# Fitting a nanobody to an AIG2-like protein

The surface this nanobody covers is a patchwork of helices and loops, with nonpolar side chains lying beside exposed backbone groups. It belongs to a gamma-glutamylcyclotransferase AIG2-like domain-containing protein from Actinomycetes.

Target sequence: MSELLFSYGTLRQSGVQQALFGRAVPTVADVLPGYRVDVVVITDPEVIAQSGSDRHPILRRGADGDAVDGACLELTPDELAAADAYEVDDYVRVAVTLGSGRNAWVYVAGEDAA

Starting nanobody: QGQLVESGGGLVQPGGSLRLSCADAGDLSLYFLVAWYRQAPGKERELVARIIGEVNILYADFVKGRFTISRDNAKSTLYLQMNSLKPEDTAMYYCARWGDPRTGTEYWGQGTRVTVSA

The two are predicted to dock like this:
Amino acid sequence: MSELLFSYGTLRQSGVQQALFGRAVPTVADVLPGYRVDVVVITDPEVIAQSGSDRHPILRRGADGDAVDGACLELTPDELAAADAYEVDDYVRVAVTLGSGRNAWVYVAGEDAA
Amino acid sequence: QGQLVESGGGLVQPGGSLRLSCADAGDLSLYFLVAWYRQAPGKERELVARIIGEVNILYADFVKGRFTISRDNAKSTLYLQMNSLKPEDTAMYYCARWGDPRTGTEYWGQGTRVTVSA
Repeated sequence: MSELLFSYGTLRQSGVQQALFGRAVPTVADVLPGYRVDVVVITDPEVIAQSGSDRHPILRRGADGDAVDGACLELTPDELAAADAYEVDDYVRVAVTLGSGRNAWVYVAGEDAA
Repeated sequence: QGQLVESGGGLVQPGGSLRLSCADAGDLSLYFLVAWYRQAPGKERELVARIIGEVNILYADFVKGRFTISRDNAKSTLYLQMNSLKPEDTAMYYCARWGDPRTGTEYWGQGTRVTVSA
């Protein structure tokens, strides 16, 4: 059984996929309506050193006209569990309907899941 | 920013064992994705094993139960216990960690050499 995961972020990167799943995962482009990607500017030097960037993208619920470009990954249940562990406790997985009409999972910040 | 330092490599006979260590000068518990990779001469770097969090472990198919990855967050150290070593395991072994999932920044050590030869 496979699960569909929409990613606008690093799960699309071959290096991350190889580390998490042991394989490259084919991606299919899609759109997530009703959301937007904001950039949070980080000023704490320890956080910047840890993450490697002072600009952190975050997915937020947007207006009805907003949309986010990304890609879908077809994952096994074990691979989805690996993705859950990679996204850490600050993110939760929620169900969404994509621009293509496909139903998929996406990770959102915990405060945006409620 | 963690500096990753591998140790424990060396020359060993086929069938022997080595334990590799990777110390992180930073705090390893801050990173949920940590891994061992290897690169034999003339080959691309390949995943050996990785841990996500404390319990989600993946081994490459070629490991076939011979290696065990583990982490000790109190000591900020990642380990690879290698048993039943074969000449094919001869390579430079690297530890790696990934930073924040949103950035995907990769951090690599300088490697420790393992030579399996009679």

All structures and effects on binding here come from prediction, and none from laboratory measurement. Residues are numbered sequentially along each chain, without an antibody numbering scheme.

Of the nanobody's three binding loops, CDR1 touches target Q50 and V88, CDR2 covers target A19, L20, A82 and A85, and CDR3 reaches target T10, S51 and Y86. Each round makes one or two replacements in the parent, the best nanobody so far, and only an improved variant takes its place.

## 1. T105P

In CDR3, T105 hydrogen-bonds to the backbone of target S51. Is the T105P variant predicted to bind better than the parent, worse, or the same?

Worse. Proline only grazes target S51 and G52, although binder L33 gains contact with target A19. The likely cost is the lost hydrogen bond, since proline has neither a hydroxyl nor a backbone NH.

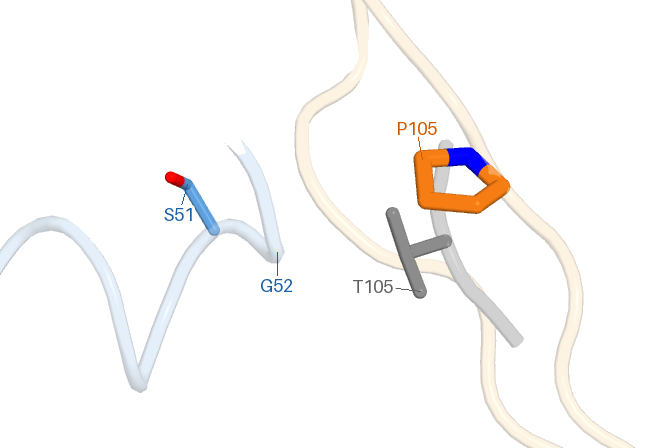
T105P beside target S51 and G52, with the old side chain gray, the new one orange and target residues blue. The close-ups each come from a single predicted structure, whose polar contacts are dashed; a bond that most other predictions lack is treated as absent in the text.

## 2. R50W and I52F

In CDR2, R50 hydrogen-bonds to the backbone of target A19 and L20, while I52 rests against target L20, A82 and A85. What's the verdict on R50W with I52F?

Unfavourable, with far weaker predicted binding. The nanobody cannot be placed reliably. Losing arginine's bonds or crowding the patch with rings could each be responsible.

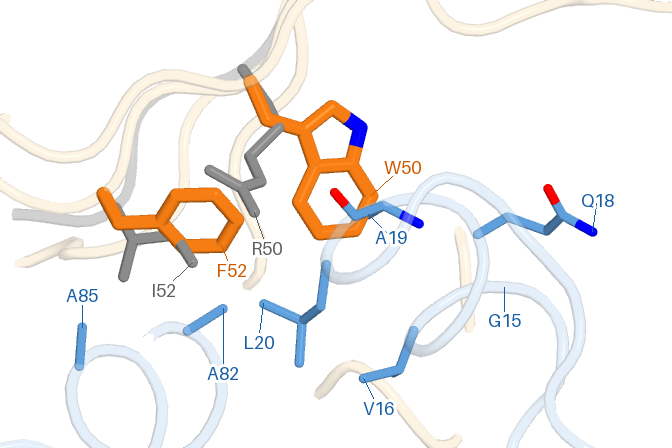
R50W and I52F, laid onto the parent's pose near target A19, L20, A82 and A85.

## 3. I52L

I52L rearranges the side chain lying against target L20, A82 and A85 without changing its size. In which direction does it push predicted binding?

Downward, and the pose is uncertain. Leucine branches farther from the backbone than isoleucine, so shape may matter here as well as hydrophobicity.

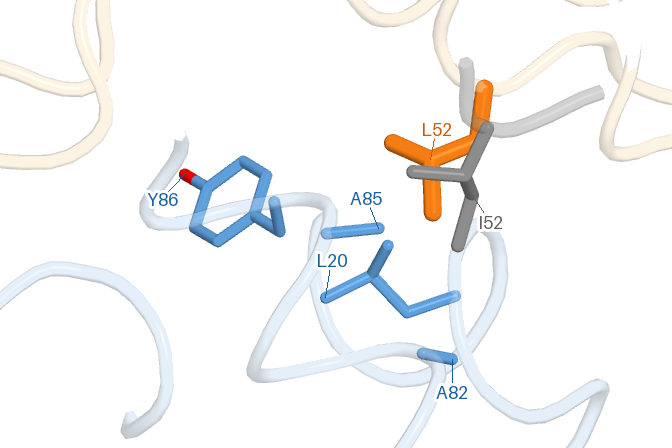
I52L among target L20, A82, A85 and Y86.

## 4. G104K

G104 in CDR3 brushes target T10, Q13 and Y86. Should we expect better, worse or unchanged binding from G104K?

Worse. No dependable pose emerges to explain why, though the loop may need glycine's small size or flexibility.

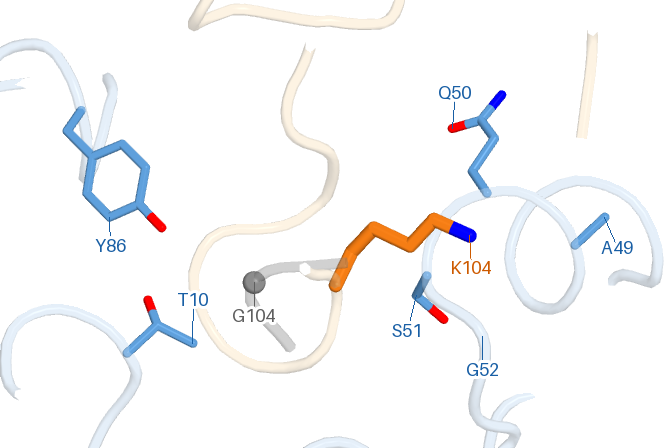
G104K with target T10, S51, G52 and Y86.

## 5. I52V

I52V trims one carbon from the side chain touching target L20, A82 and A85. What's the verdict?

Favourable: predicted binding improves, and this variant becomes the parent. Valine keeps all three contacts and adds target Y86. Binder N56 now meets target A82, while binder R50 stops leaning on target L20. Valine branches like isoleucine, and its smaller size may let CDR2 settle more snugly.

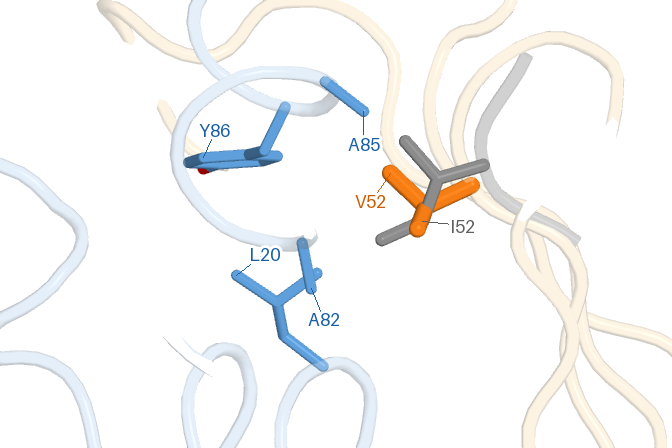
I52V among target L20, A82, A85 and Y86.

## 6. E54D

E54 in CDR2 has no lasting contact with the target. In which direction does E54D push modelled binding?

Nowhere; it stays about level, and the parent is kept. Aspartate also finds no steady partner, so shortening the side chain while keeping its charge probably matters little.

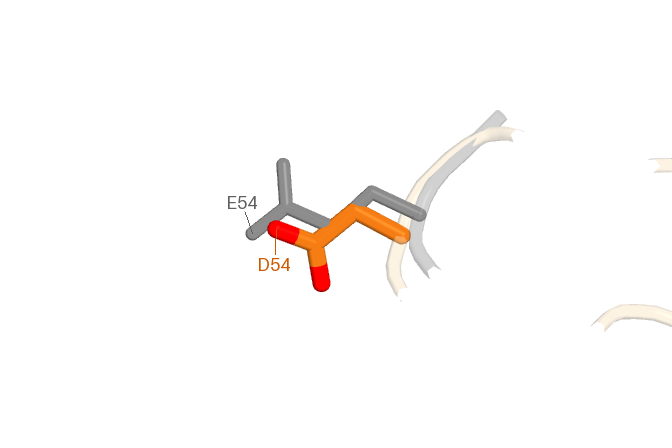
E54D, with no target residue close enough to draw.

## 7. F32W and R50L

F32 in CDR1 lies against target V88, and R50 bonds to the backbone of target A19 and L20. Is predicted binding better, worse or the same with F32W and R50L?

Far worse, with no trustworthy pose. Leucine cannot reproduce arginine's side-chain hydrogen bonds, a plausible cause, but the larger ring at 32 may contribute.

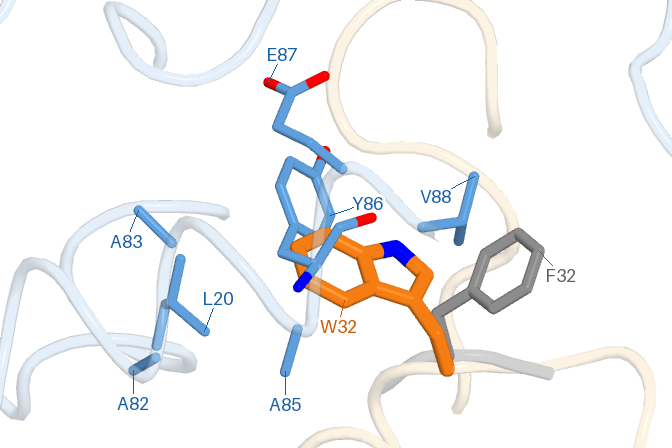
F32W, laid onto the parent's pose near target A85, Y86, E87 and V88.

## 8. F32K and D100G

F32 touches target V88, and D100 in CDR3 touches target S51. What's the verdict on F32K with D100G?

Favourable: computed binding strengthens, and both replacements join the parent. K32 forms a salt bridge with target D89, and the backbone of G100 hydrogen-bonds to target Y86. Adding a positive charge and removing a negative one may both suit this acidic stretch, so neither takes the credit alone.

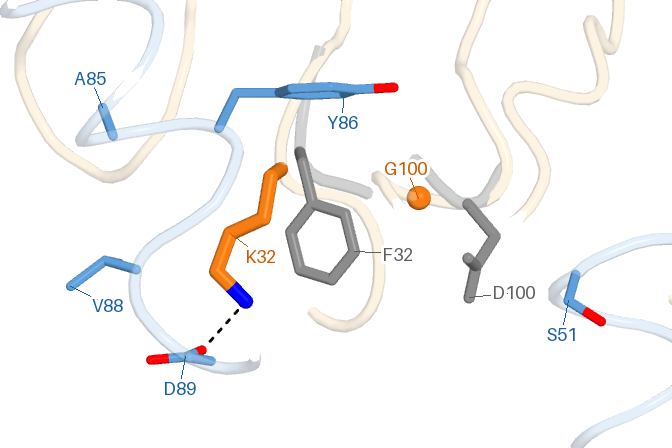
F32K and D100G with target S51, Y86, V88 and D89.

## 9. T103V and G104A

In CDR3, T103 hydrogen-bonds to target Q13 and S51, while G104 skims target T10, Q13, V16 and Y86. Which way do T103V and G104A push predicted binding?

Neither way to speak of, so the parent stays. V103 lies against target S53 and H56, and A104 against target T10. The new packing may roughly repay the lost hydrogen bonds.

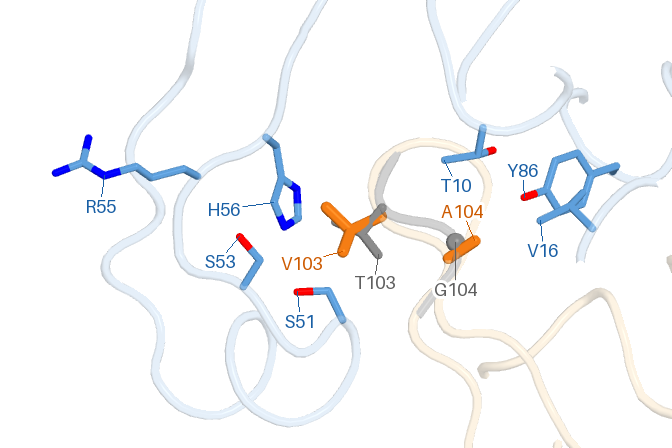
T103V and G104A with target T10, S51, S53 and H56.

## 10. G104R

G104R puts a long, charged side chain where glycine lightly meets target T10, Q13, V16 and Y86. Is the variant expected to bind better, worse or the same?

Worse. Arginine only brushes target S51. Binder P101 and T105 gain contacts, but R102 loses target H56 and Y107 loses its bond to target A49. The loop seems to shift to accommodate the bulk.

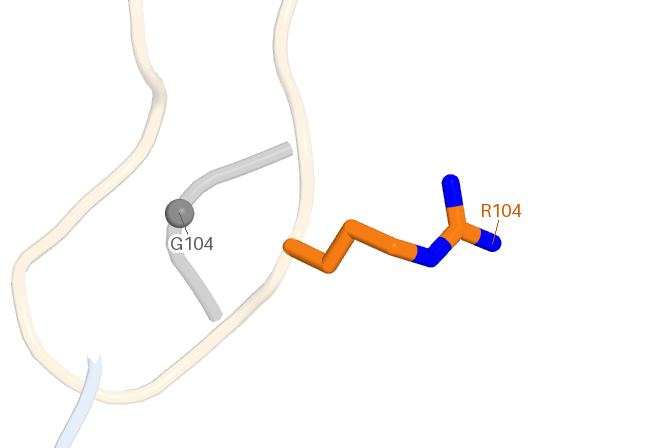
G104R, with the parent laid onto the new pose and no target residue close enough to draw.

## 11. T105P

T105 still bonds to the backbone of target S51. What's the verdict on T105P in the present parent?

Unfavourable, with weaker predicted binding. Proline hardly reaches target S51 and G52. Binder P101 gains a backbone bond with target T10, but T103 loses its packing against target S51 and Y107 its bond to target A49. The same result in two parents suggests that threonine helps anchor this stretch.

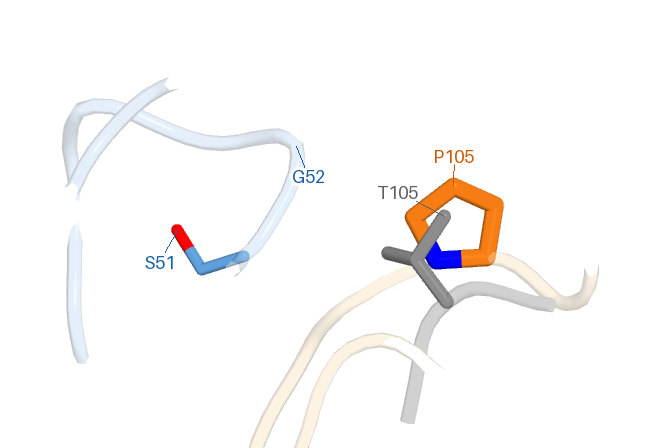
T105P beside target S51 and G52.

## 12. G104L and T105E

G104 sits lightly against target T10, Q13, V16 and Y86, next to T105's bond with target S51. In which direction do G104L and T105E push computed binding?

Downward. Leucine only grazes target T10 and Q13. Glutamate rests on target S51 and G52 without the hydrogen bond, and binder Y107 loses its bond to target A49. Packing alone apparently cannot replace those bonds.

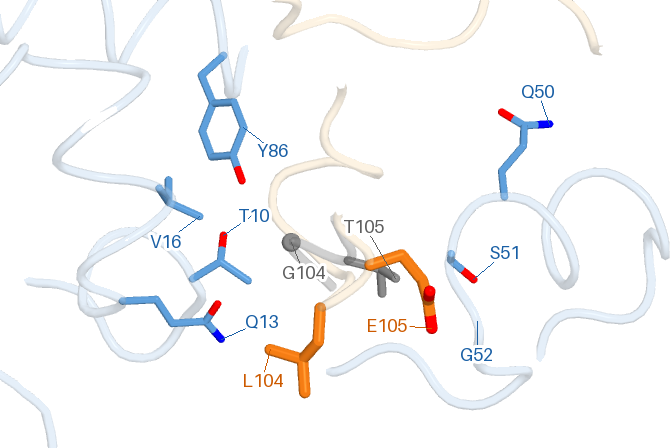
G104L and T105E with target T10, Q13, S51 and G52.

## 13. P101I and E106G

In CDR3, P101 nestles against target Y86 and E87 and bonds through its backbone to target T10. E106 just reaches target G15. Do P101I and E106G leave predicted binding better, worse or the same?

Far worse. I101 merely brushes target T10, and G106 has no steady partner. Binder T105 and Y107 lose their bonds to target S51 and A49, respectively. Proline's ring may brace the loop, though the added glycine could also loosen it.

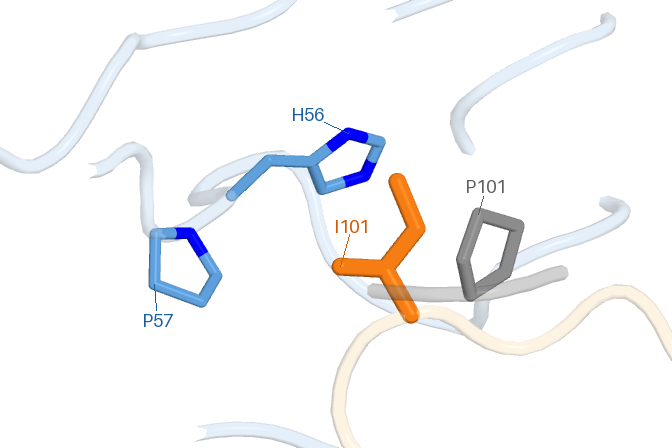
P101I near target H56 and P57, with the parent laid onto the new pose.

## 14. G53R and G104A

G53 in CDR2 grazes target A85, as G104 does target T10, Q13, V16 and Y86. What's the verdict on G53R with G104A?

Unfavourable: modelled binding weakens. R53 bonds to the backbone of target A85, touches target V88 and forms a salt bridge with target D89, while A104 meets target T10. Yet binder V52 loses target L20 and A82, suggesting that attractive new contacts can cost more valuable packing.

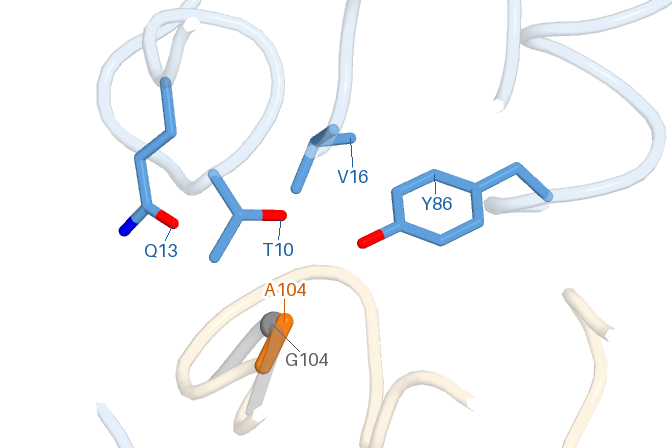
G104A among target T10, Q13, V16 and Y86.

## 15. V52Y and R97L

V52 fits against target L20, A82, A85 and Y86, whereas R97 in CDR3 has no steady target contact. Where do V52Y and R97L push predicted binding?

Steeply downward, leaving no reliable pose. Tyrosine is probably too large for valine's place, though its effect cannot be separated from that of R97L.

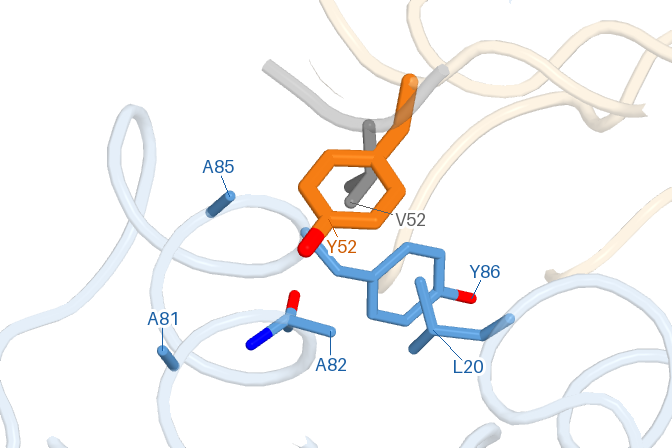
V52Y among target L20, A81, A82, A85 and Y86.

## 16. R97Q

R97Q removes a positive charge from a position with no lasting hold on the target. Is the variant predicted to bind better, worse or the same?

Better, and it becomes the parent. Glutamine makes no steady target contact either. Binder Y107 gains packing against target Q50, while L33 loses target L20. These contacts do not clearly explain the gain, which may be indirect.

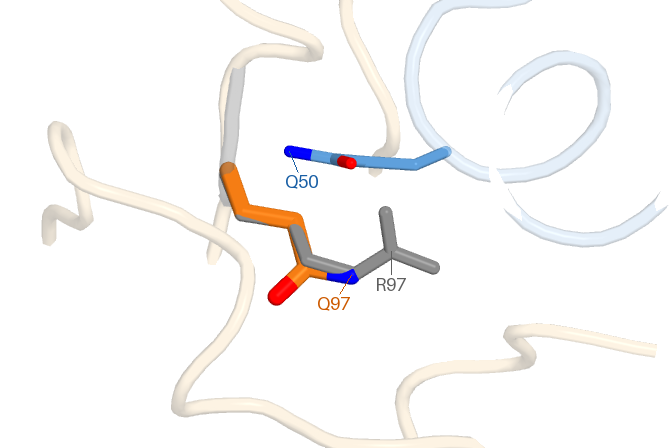
R97Q with target Q50.

## 17. P101M and E106N

P101 now touches target Y86, E87, D90 and Y91 and bonds to target T10, while E106 skims target G15. What's the verdict on P101M with E106N?

Unfavourable, with much weaker predicted binding. The backbone of M101 bonds to target T10 and Y86, but its packing shrinks to Y86 alone. Binder Y37 and Y107 lose their bonds to target A19 and G52, respectively. Proline's shape again looks important, although position 106 changes too.

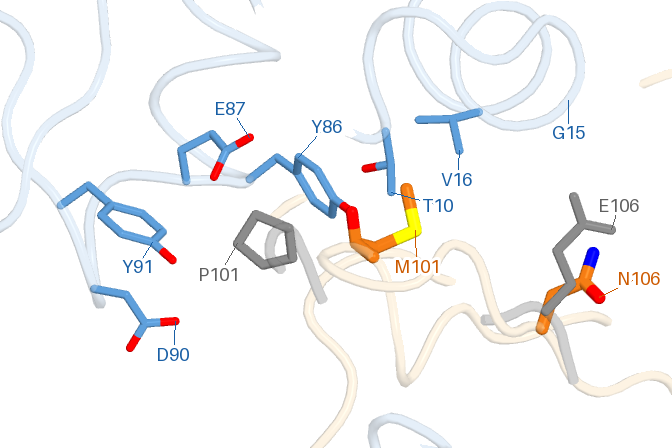
P101M and E106N with target T10, G15, Y86, E87, D90 and Y91.

## 18. L30R and R50L

L30 in CDR1 holds target Q50 through packing and a backbone hydrogen bond, and R50 bonds to target A19 and L20. In which direction do L30R and R50L push expected binding?

Sharply downward, and the pose is unresolved. Every pair that removes R50 fares this badly, which points to its hydrogen bonds without isolating them.

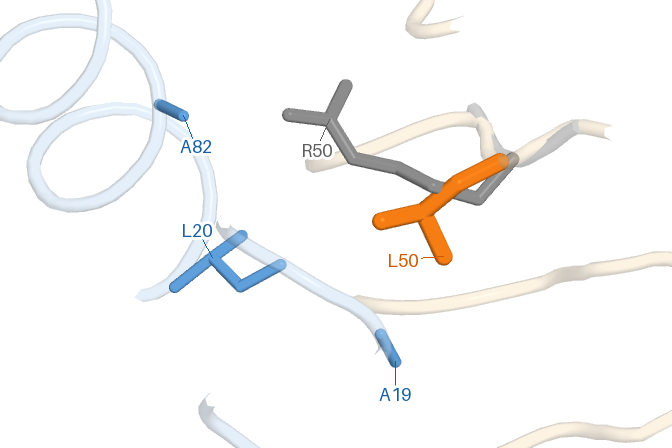
R50L, laid onto the parent's pose near target A19, L20 and A82.

## 19. G104Y

G104Y puts an aromatic ring where glycine brushes target T10, Q13, V16 and Y86. Is computed binding better, worse or the same?

Worse. Tyrosine settles against target Q13 and V16, but CDR3 loses contacts with target D90, S51 and G52, and binder D27 approaches the similarly charged target E46. Making room for the ring probably disturbs its neighbours.

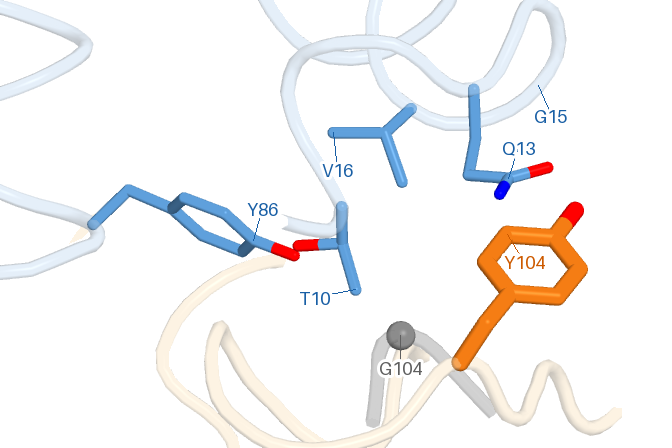
G104Y among target T10, Q13, G15, V16 and Y86.

## What this target wants

The best design carries F32K, I52V, R97Q and D100G. It is predicted to bind far better than the start, with a confidently modelled interface.

Final nanobody: QGQLVESGGGLVQPGGSLRLSCADAGDLSLYKLVAWYRQAPGKERELVARIVGEVNILYADFVKGRFTISRDNAKSTLYLQMNSLKPEDTAMYYCAQWGGPRTGTEYWGQGTRVTVSA

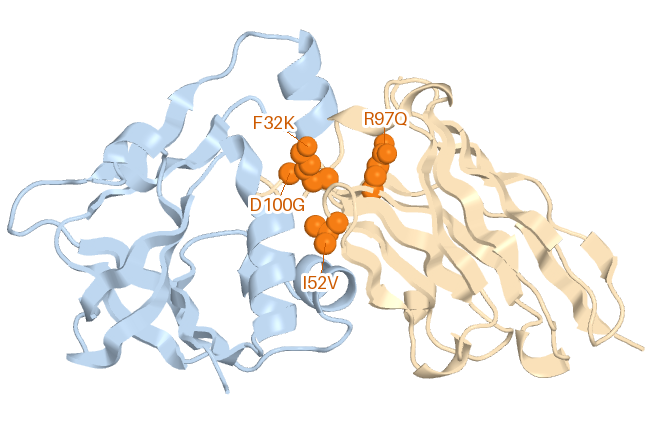
The final complex, with the target pale blue, the binder pale orange and side chains that differ from the start as orange spheres.

In CDR2, the predictions favor a compact valine at 52 against target L20, A82, A85 and Y86, and arginine at 50 to bond with the backbone of target A19 and L20. Near the target's acidic stretch, they favor lysine at 32, facing target D89, together with glycine at 100. At 97, glutamine is preferred to arginine despite having no steady target contact.

In CDR3, they favor T103, T105 and Y107 as hydrogen-bonding partners for the target backbone from A49 to G52, although valine at 103 is tolerated alongside alanine at 104. Binder P101 lies against target Y86, E87, D90 and Y91, and binder R102 forms a salt bridge with target D90. The case for keeping R50 and P101 rests on paired replacements.

The predictions disfavor leucine and probably aromatic rings at 52, large side chains at 104, and proline at 105. They tend to reward keeping the existing backbone bonds and close packing over adding bulk to reach new contacts.